The starting design is a 64-residue helical minibinder that lays its first two helices, and the loop between them, across the strands of large ribosomal subunit protein uL18 from Halalkalibacterium halodurans.

Target sequence: MITKPIKNVARKKRHAHVRRTITGTPERPRLNVFRSSKHIYAQLIDDVNGVTVAAASSLDKELKLENGGNVEAAKKVGELVAKRALEKGYKTIVFDRGGYVYHGRVASLADAAREAGLQF

Starting binder sequence: SELEPNFADLVYLAKLVFRTPDKEVKAIMRQVAYAFLAELREDGRDSPEIMAILDRVEATLNGQ

Backbone model:
């Protein structure tokens, strides 16, 4: 028996078309978080125009991280994406936890982004 | 689960990478997308259906 992957993928694919309740705009882009066992990344999305206006990840050479899968890496990514957003004039955003629980790496990224100056 | 990402969101994100005009942002997004695909392929290698989805995500990254 395949324990997880097929059922979860099919279920999520079926519902994804209609489920997004948080929408980024040019005035308040959506801070989206995506994570794996090894990495975390964040992007600011303008869903009206369908583009990403700023991004940062644990792979960014600027961060020089040996381990991208922990809370410390998440904090640094949150700081970096906030810095990049502010440099482009974005200050007010809407946070999208991306279906993850607001805990651990996701919460640490969001807290760091807020501490660095993003408003949400 | 380590494979909890929403795969439908992966296709949308791949479209964002292709459509994003800012060259620096696009480069960051592409680096992340391929690293993430590699992890997902490793985790899902025993599922032909997952591998097919990931093939579609990669094709979308390339405008296909």

Every structure and outcome described here comes from a computed picture of the interface, and none has been measured in a laboratory.

On the binder's first helix, Asp9 forms a salt bridge with target Arg20, and Leu16 rests against target Ile45, Gly50 and Val51. In the loop, Thr20 hydrogen-bonds to the backbone of target Thr52, and Asp22 pairs with target Lys88. The second helix presents a nonpolar stripe of Val25, Ile28, Met29, Val32 and Phe36 to a target surface that includes Thr52, Ala55, Tyr41 and Phe34. All changes are made in the binder, each round starting from the best design so far.

Round 1 changes Ile28 to Leu and Val32 to Ile, residues that lie against target Ala55 and Tyr41, respectively. Predicted affinity is about the same, and the starting design stays. Leu28 keeps the Ala55 contact, while the longer Ile32 adds target Phe34 and Ser57. These conservative exchanges appear to be tolerated, though the wider contact brings no evident advantage.

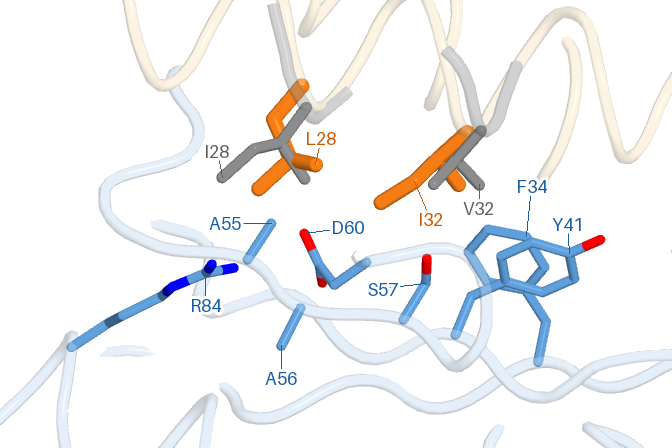
Val32 to Ile and Ile28 to Leu near target Phe34, Tyr41, Ala55 and Ser57, with old side chains gray, new ones orange and target residues blue. In every panel, a dashed line is a polar contact in that particular model; the description keeps to bonds found in a majority of the models.

Round 2 changes Pro5 to Leu and Leu16 to Thr. The proline only grazes target Arg35 and Tyr100, whereas Leu16 covers target Ile45, Gly50 and Val51. The variant scores level with the start and is set aside. Thr16 gives up Ile45 but hydrogen-bonds to target Thr52, and binder Arg19 loses its bond to target Asn49. New polar contacts may roughly repay what is lost.

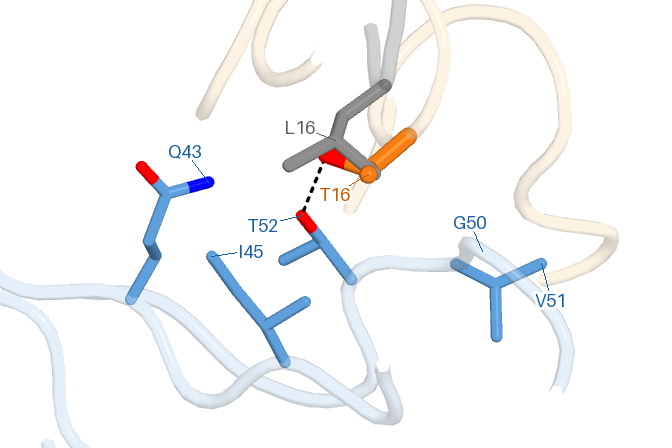
Leu16 to Thr beside target Ile45, Gly50, Val51 and Thr52.

In round 3, Val32 to Trp enlarges the side chain facing target Tyr41, and Ile50 to Val alters a third-helix residue with no lasting target contact. Predicted affinity holds steady, so neither is kept. The indole spreads over target residues 41 to 43 and 55 to 57, hydrogen-bonding to Ser57. The binder also shifts and loses contacts with target Asp47, Gly50 and Leu59, which may be the price of accommodating the ring.

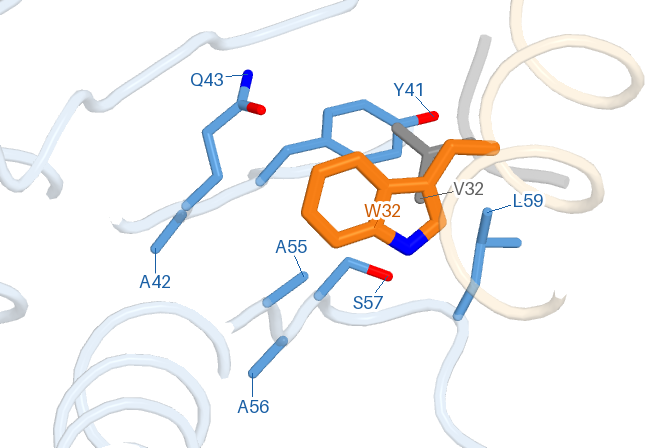
Val32 to Trp with target Tyr41, Gln43, Ala55 and Ser57.

Round 4 combines Glu4 to Leu with Phe36 to Val. Glu4 brushes target Lys12 and Arg35, and Phe36 leans on target Phe34. The pair performs much like the start in silico and is dropped. Leu4 finds no stable partner, but Val36 touches both Phe34 and Tyr41 of the target, suggesting that this patch can accept a nonpolar group without an aromatic ring.

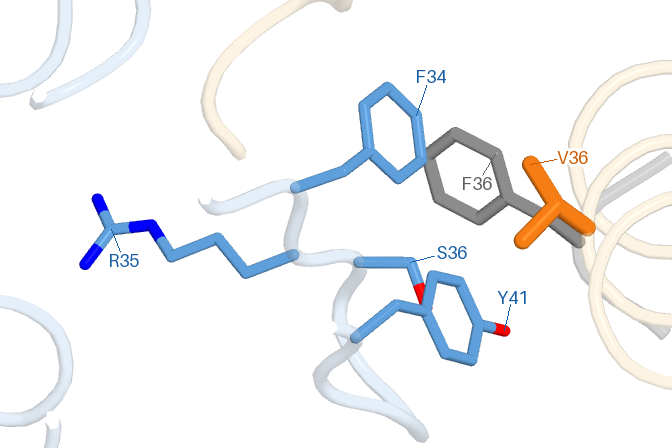
Phe36 to Val near target Phe34, Ser36 and Tyr41.

Round 5 makes a single change, Asp9 to Asn, at the residue that pairs with target Arg20. Predicted affinity rises, and this becomes the best design so far. In a shifted pose, Asn9 lies against target Phe34 and hydrogen-bonds to Tyr100 and the backbone of Gly98. Binder Asn6 also bonds to target Tyr100, and binder Tyr12 meets target Ile45. An amide can donate hydrogen bonds where a carboxylate cannot, which probably suits this target loop well enough to outweigh the lost salt bridge.

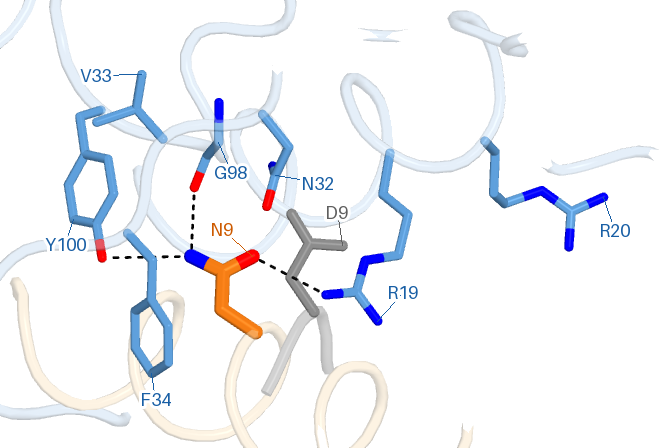
Asp9 to Asn among target Arg20, Phe34, Gly98 and Tyr100.

Round 6 tries Arg19 to Gln together with Ile50 to Val. Binder Arg19 hydrogen-bonds to the backbone of target Asn49 and Gly50, while Ile50 has no regular partner on the target. The variant is predicted to bind about as well as the Asn9 design, which remains in place. Gln19 retains the bond and packing at Gly50, so a shorter, neutral donor seems adequate here.

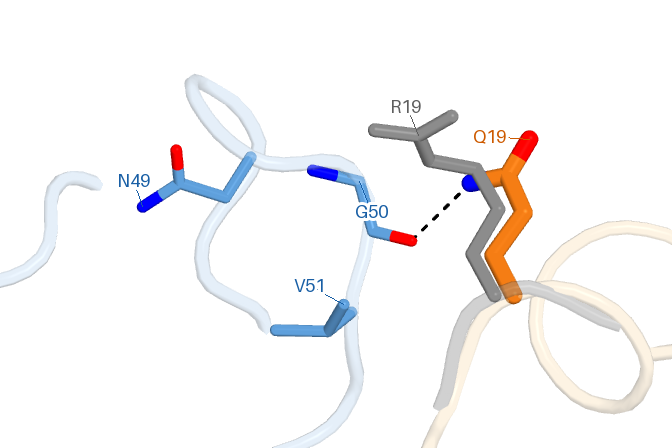
Arg19 to Gln beside target Asn49, Gly50 and Val51.

Round 7 changes Ser1 to Trp at the binder's amino terminus, which makes no persistent contact with the target. Predicted affinity falls, and the serine is retained. The tryptophan makes no persistent contact either, so the interface offers no explanation for the loss.

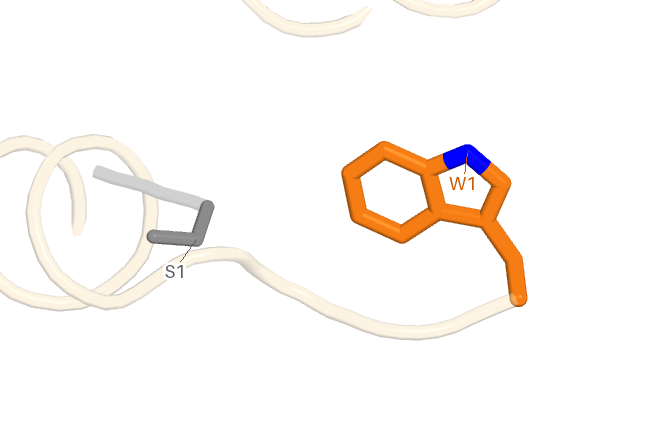
Ser1 to Trp, with the old binder laid onto the new pose and no target residue near enough to draw.

Round 8 pairs Arg19 to Gln with Val25 to Gln. The arginine bonds to the target backbone at Asn49 and Gly50, and the valine sits on target Thr52. This variant scores below the best design so far and is discarded. Gln25 still reaches Thr52, but Gln19 only skims Gly50, and the salt bridge from binder Asp22 to target Lys88 disappears. Since Gln19 is tolerated in round 6, the larger, polar residue at position 25 is the likelier cause, although it is not tested alone.

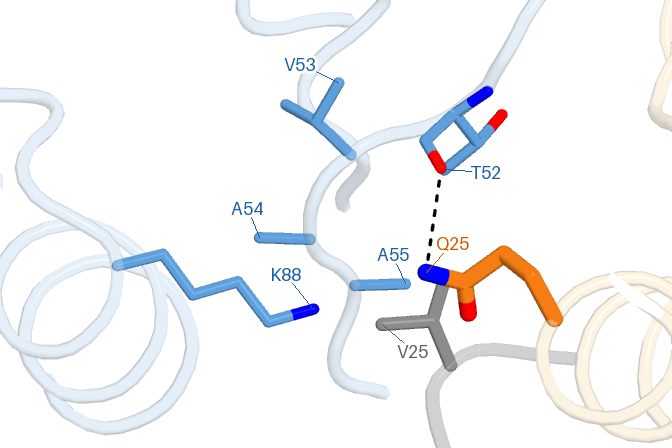
Val25 to Gln with target Thr52, Val53, Ala54 and Lys88.

Round 9 changes Asn9 to Arg and Val32 to Met. Asn9 engages target Phe34, Gly98 and Tyr100, and Val32 touches target Tyr41. The new design is predicted to bind better, and both changes are carried forward. Arg9 preserves the hydrogen bonds and also lies against the Tyr100 ring, while Met32 extends to target Gln43 and Ser57. The pose adjusts, bringing binder Val25 onto target Val53 and Ala54, and binder Ala35 onto target Leu59. Both long, flexible side chains plausibly fit the surface more closely, but their contributions cannot be separated.

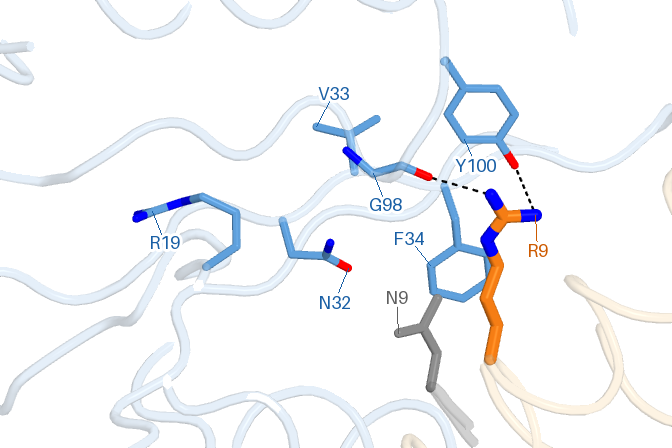
Asn9 to Arg near target Phe34, Gly98 and Tyr100.

In round 10, the changes are Arg19 to Leu and Pro21 to Lys. The arginine bonds to target Asn49 and Gly50, and the proline rests on target Val51. Predicted affinity is essentially unchanged, and neither is adopted. Leu19 stays against Gly50 without hydrogen bonds, and Lys21 has no settled contact. The lost interactions apparently contribute little, perhaps because water can readily satisfy that loop's backbone.

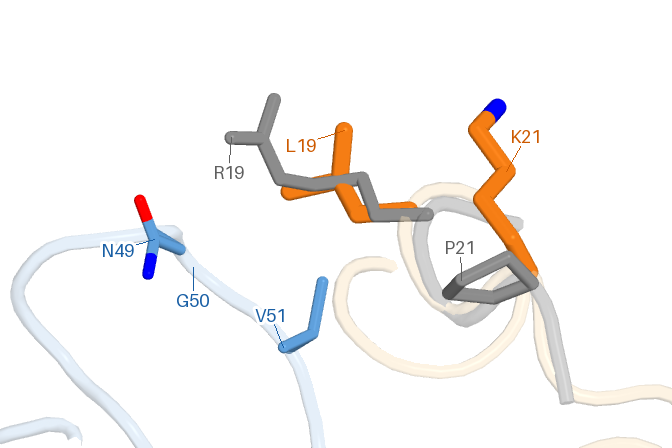
Arg19 to Leu and Pro21 to Lys beside target Asn49, Gly50 and Val51.

Round 11 introduces Met32 to Tyr and Asp43 to Glu. Met32 spans target Tyr41, Gln43 and Ser57, whereas Asp43 has no consistent partner. The result is about even with the best design so far, which stands. Tyr32 hydrogen-bonds to target Asp60 and the Ser57 backbone, and Glu43 to target Ser37. Meanwhile binder Arg9 loses its bond to target Gly98 and its packing against Tyr100, so gains on one helix may be offset on the other.

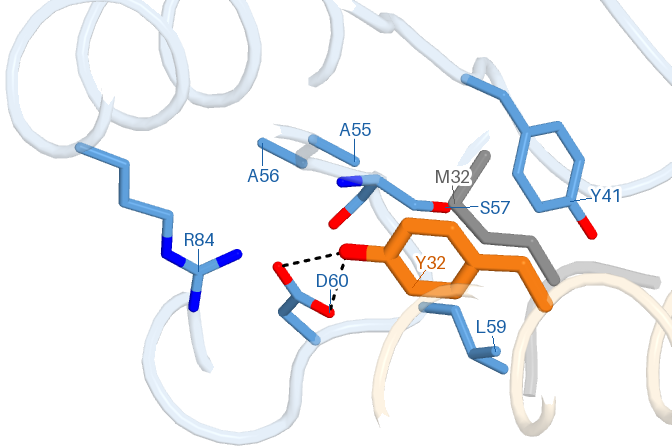
Met32 to Tyr among target Tyr41, Ser57, Leu59 and Asp60.

Round 12 changes Ala35 to Met, where the alanine's methyl group meets target Leu59. Predicted affinity hardly moves, and the alanine stays. Met35 reaches target His39 as well as Leu59, but binder Gln31 loses its own contact with that leucine. The larger side chain seems mainly to redistribute the packing.

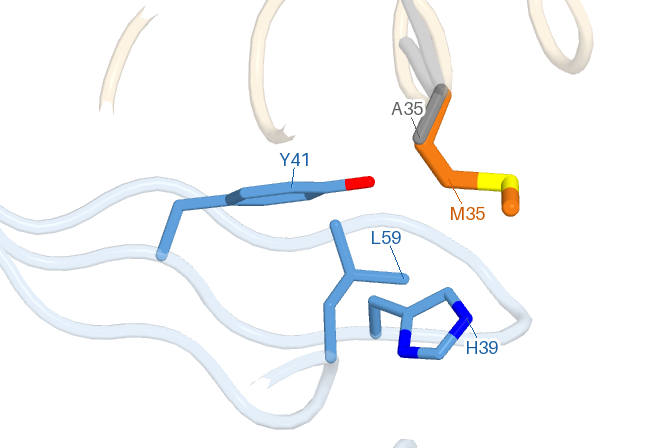
Ala35 to Met with target His39, Tyr41 and Leu59.

Round 13 changes Glu4 to Gln and Asn6 to Gly. Glu4 has no stable target contact in this pose, and Asn6 lightly touches target Arg35 and Tyr100. The variant underperforms in silico and is not kept. Neither new residue engages the target, and packing is lost between binder Arg9 and target Tyr100, and between binder Phe36 and target Tyr41. Glycine may loosen the helix that positions Arg9, though removing the charge at position 4 could also matter.

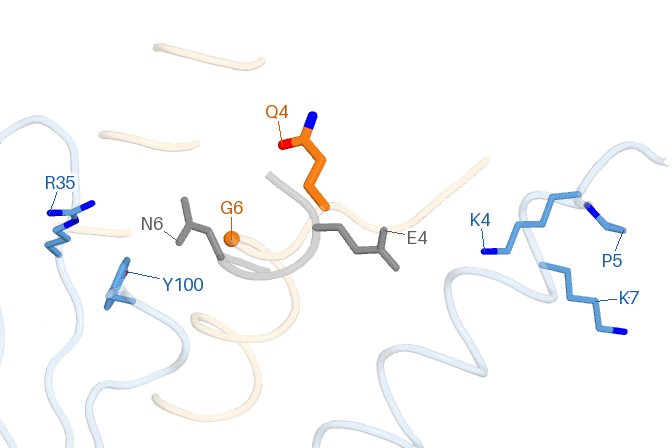
Glu4 to Gln and Asn6 to Gly near target Lys4, Lys7, Arg35 and Tyr100.

Round 14 combines Arg9 to Gly with Val25 to Ser. Arg9 contacts target Phe34, Gly98 and Tyr100, and Val25 covers target Thr52, Val53 and Ala54. Predicted affinity decreases, so both changes are rejected. Gly9 holds none of the arginine's contacts, Ser25 only grazes the strand, and the binder shifts, placing its Glu24 near both Arg84 and the like-charged Asp60 of the target. Lost packing at either changed position could account for the result.

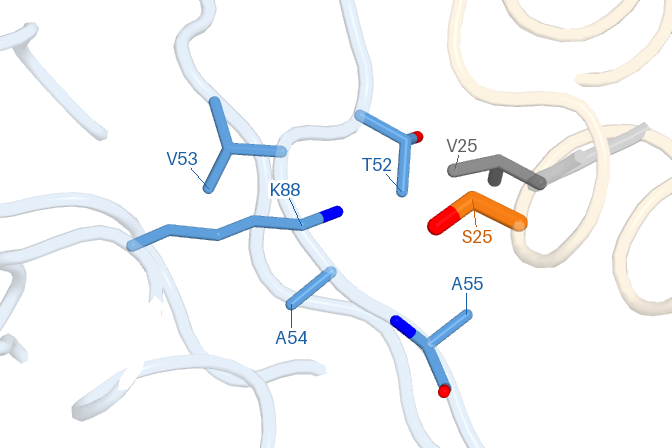
Val25 to Ser beside target Thr52, Val53, Ala54 and Ala55.

Round 15 changes Ala8 to Tyr at a first-helix position without a lasting target contact. The variant scores on a par with the best design so far and is left aside. The ring makes only glancing contact with target Lys13, probably too little to matter.

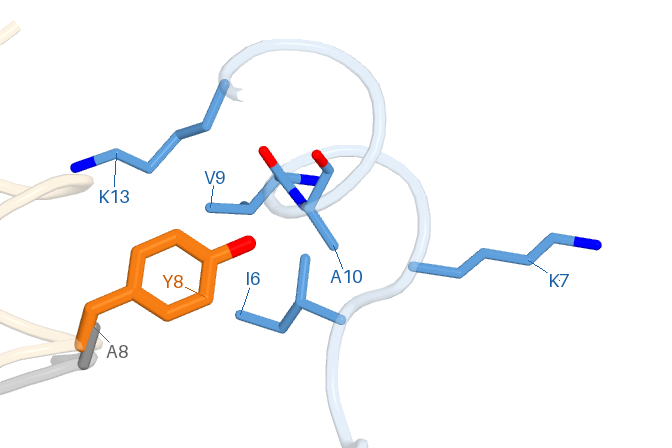
Ala8 to Tyr near target Val9, Ala10 and Lys13.

Round 16 tests Ile28 to Gln and Ile50 to Glu. Ile28 rests on target Ala55, and Ile50 takes no steady part in the interface. Predicted affinity remains similar, and both isoleucines are retained. Gln28 just brushes target Ala55 and Arg84, and Glu50 finds no partner, suggesting that the packing at position 28 is a minor contribution.

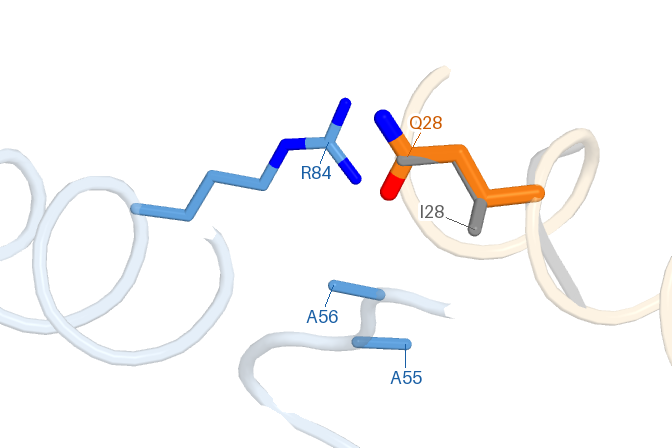
Ile28 to Gln with target Ala55, Ala56 and Arg84.

Round 17 changes Phe7 to Val and Asp43 to Glu. Phe7 touches target Val9 in the starting design, but neither residue now has a consistent target contact. Predicted affinity increases, and both changes are kept. Val7 makes no steady contact, Glu43 only skims target Ser37, and binder Tyr12 loses its hydrogen bond to target Asp47. These contacts do not explain the gain, and neither change is tested alone.

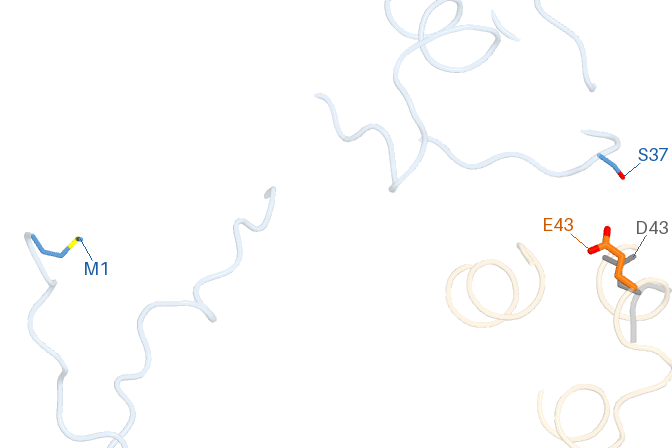
Asp43 to Glu near target Met1 and Ser37.

The round 17 design is the best of the series and is predicted to bind far better than the start. It differs from the start by Phe7 to Val, Asp9 to Arg, Val32 to Met and Asp43 to Glu.

Final binder sequence: SELEPNVARLVYLAKLVFRTPDKEVKAIMRQMAYAFLAELREEGRDSPEIMAILDRVEATLNGQ

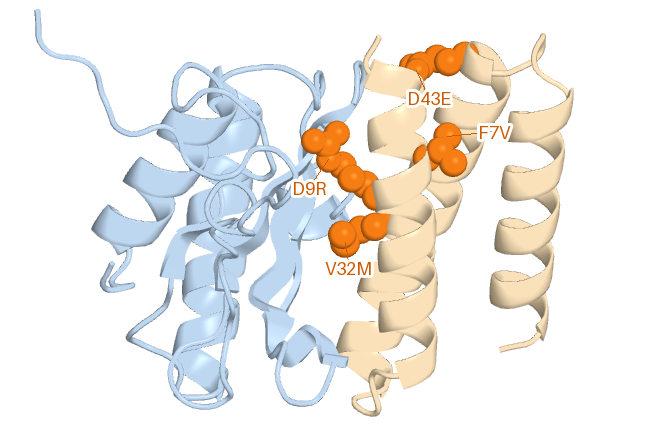
The whole final complex, with the target pale blue, the binder pale orange and the side chains that differ from the start as orange spheres.

The predictions favor a binder that combines a polar anchor with nonpolar packing along the target's strands. At binder position 9 they favor a hydrogen-bond donor, Asn or Arg, that can lie on target Phe34 and reach Gly98 and Tyr100. At position 25 they appear to favor a compact nonpolar residue against target Thr52 to Ala54. Position 32 accepts several hydrophobic or aromatic side chains over target Tyr41, with Met in the best design. Around these, binder Leu16 and Phe36 supply further packing, Thr20 bonds to the backbone of target Thr52, Asp22 pairs with target Lys88, and Glu39 bonds to target Ser36, Ser37 and Lys38.

Binder positions 19, 21, 28 and 35 look permissive, and extra bulk alone brings no reliable gain in predicted affinity. The changes to avoid, with the caution that most are seen only in pairs, are tryptophan at position 1, glycine at position 6 or 9, and a polar side chain at position 25.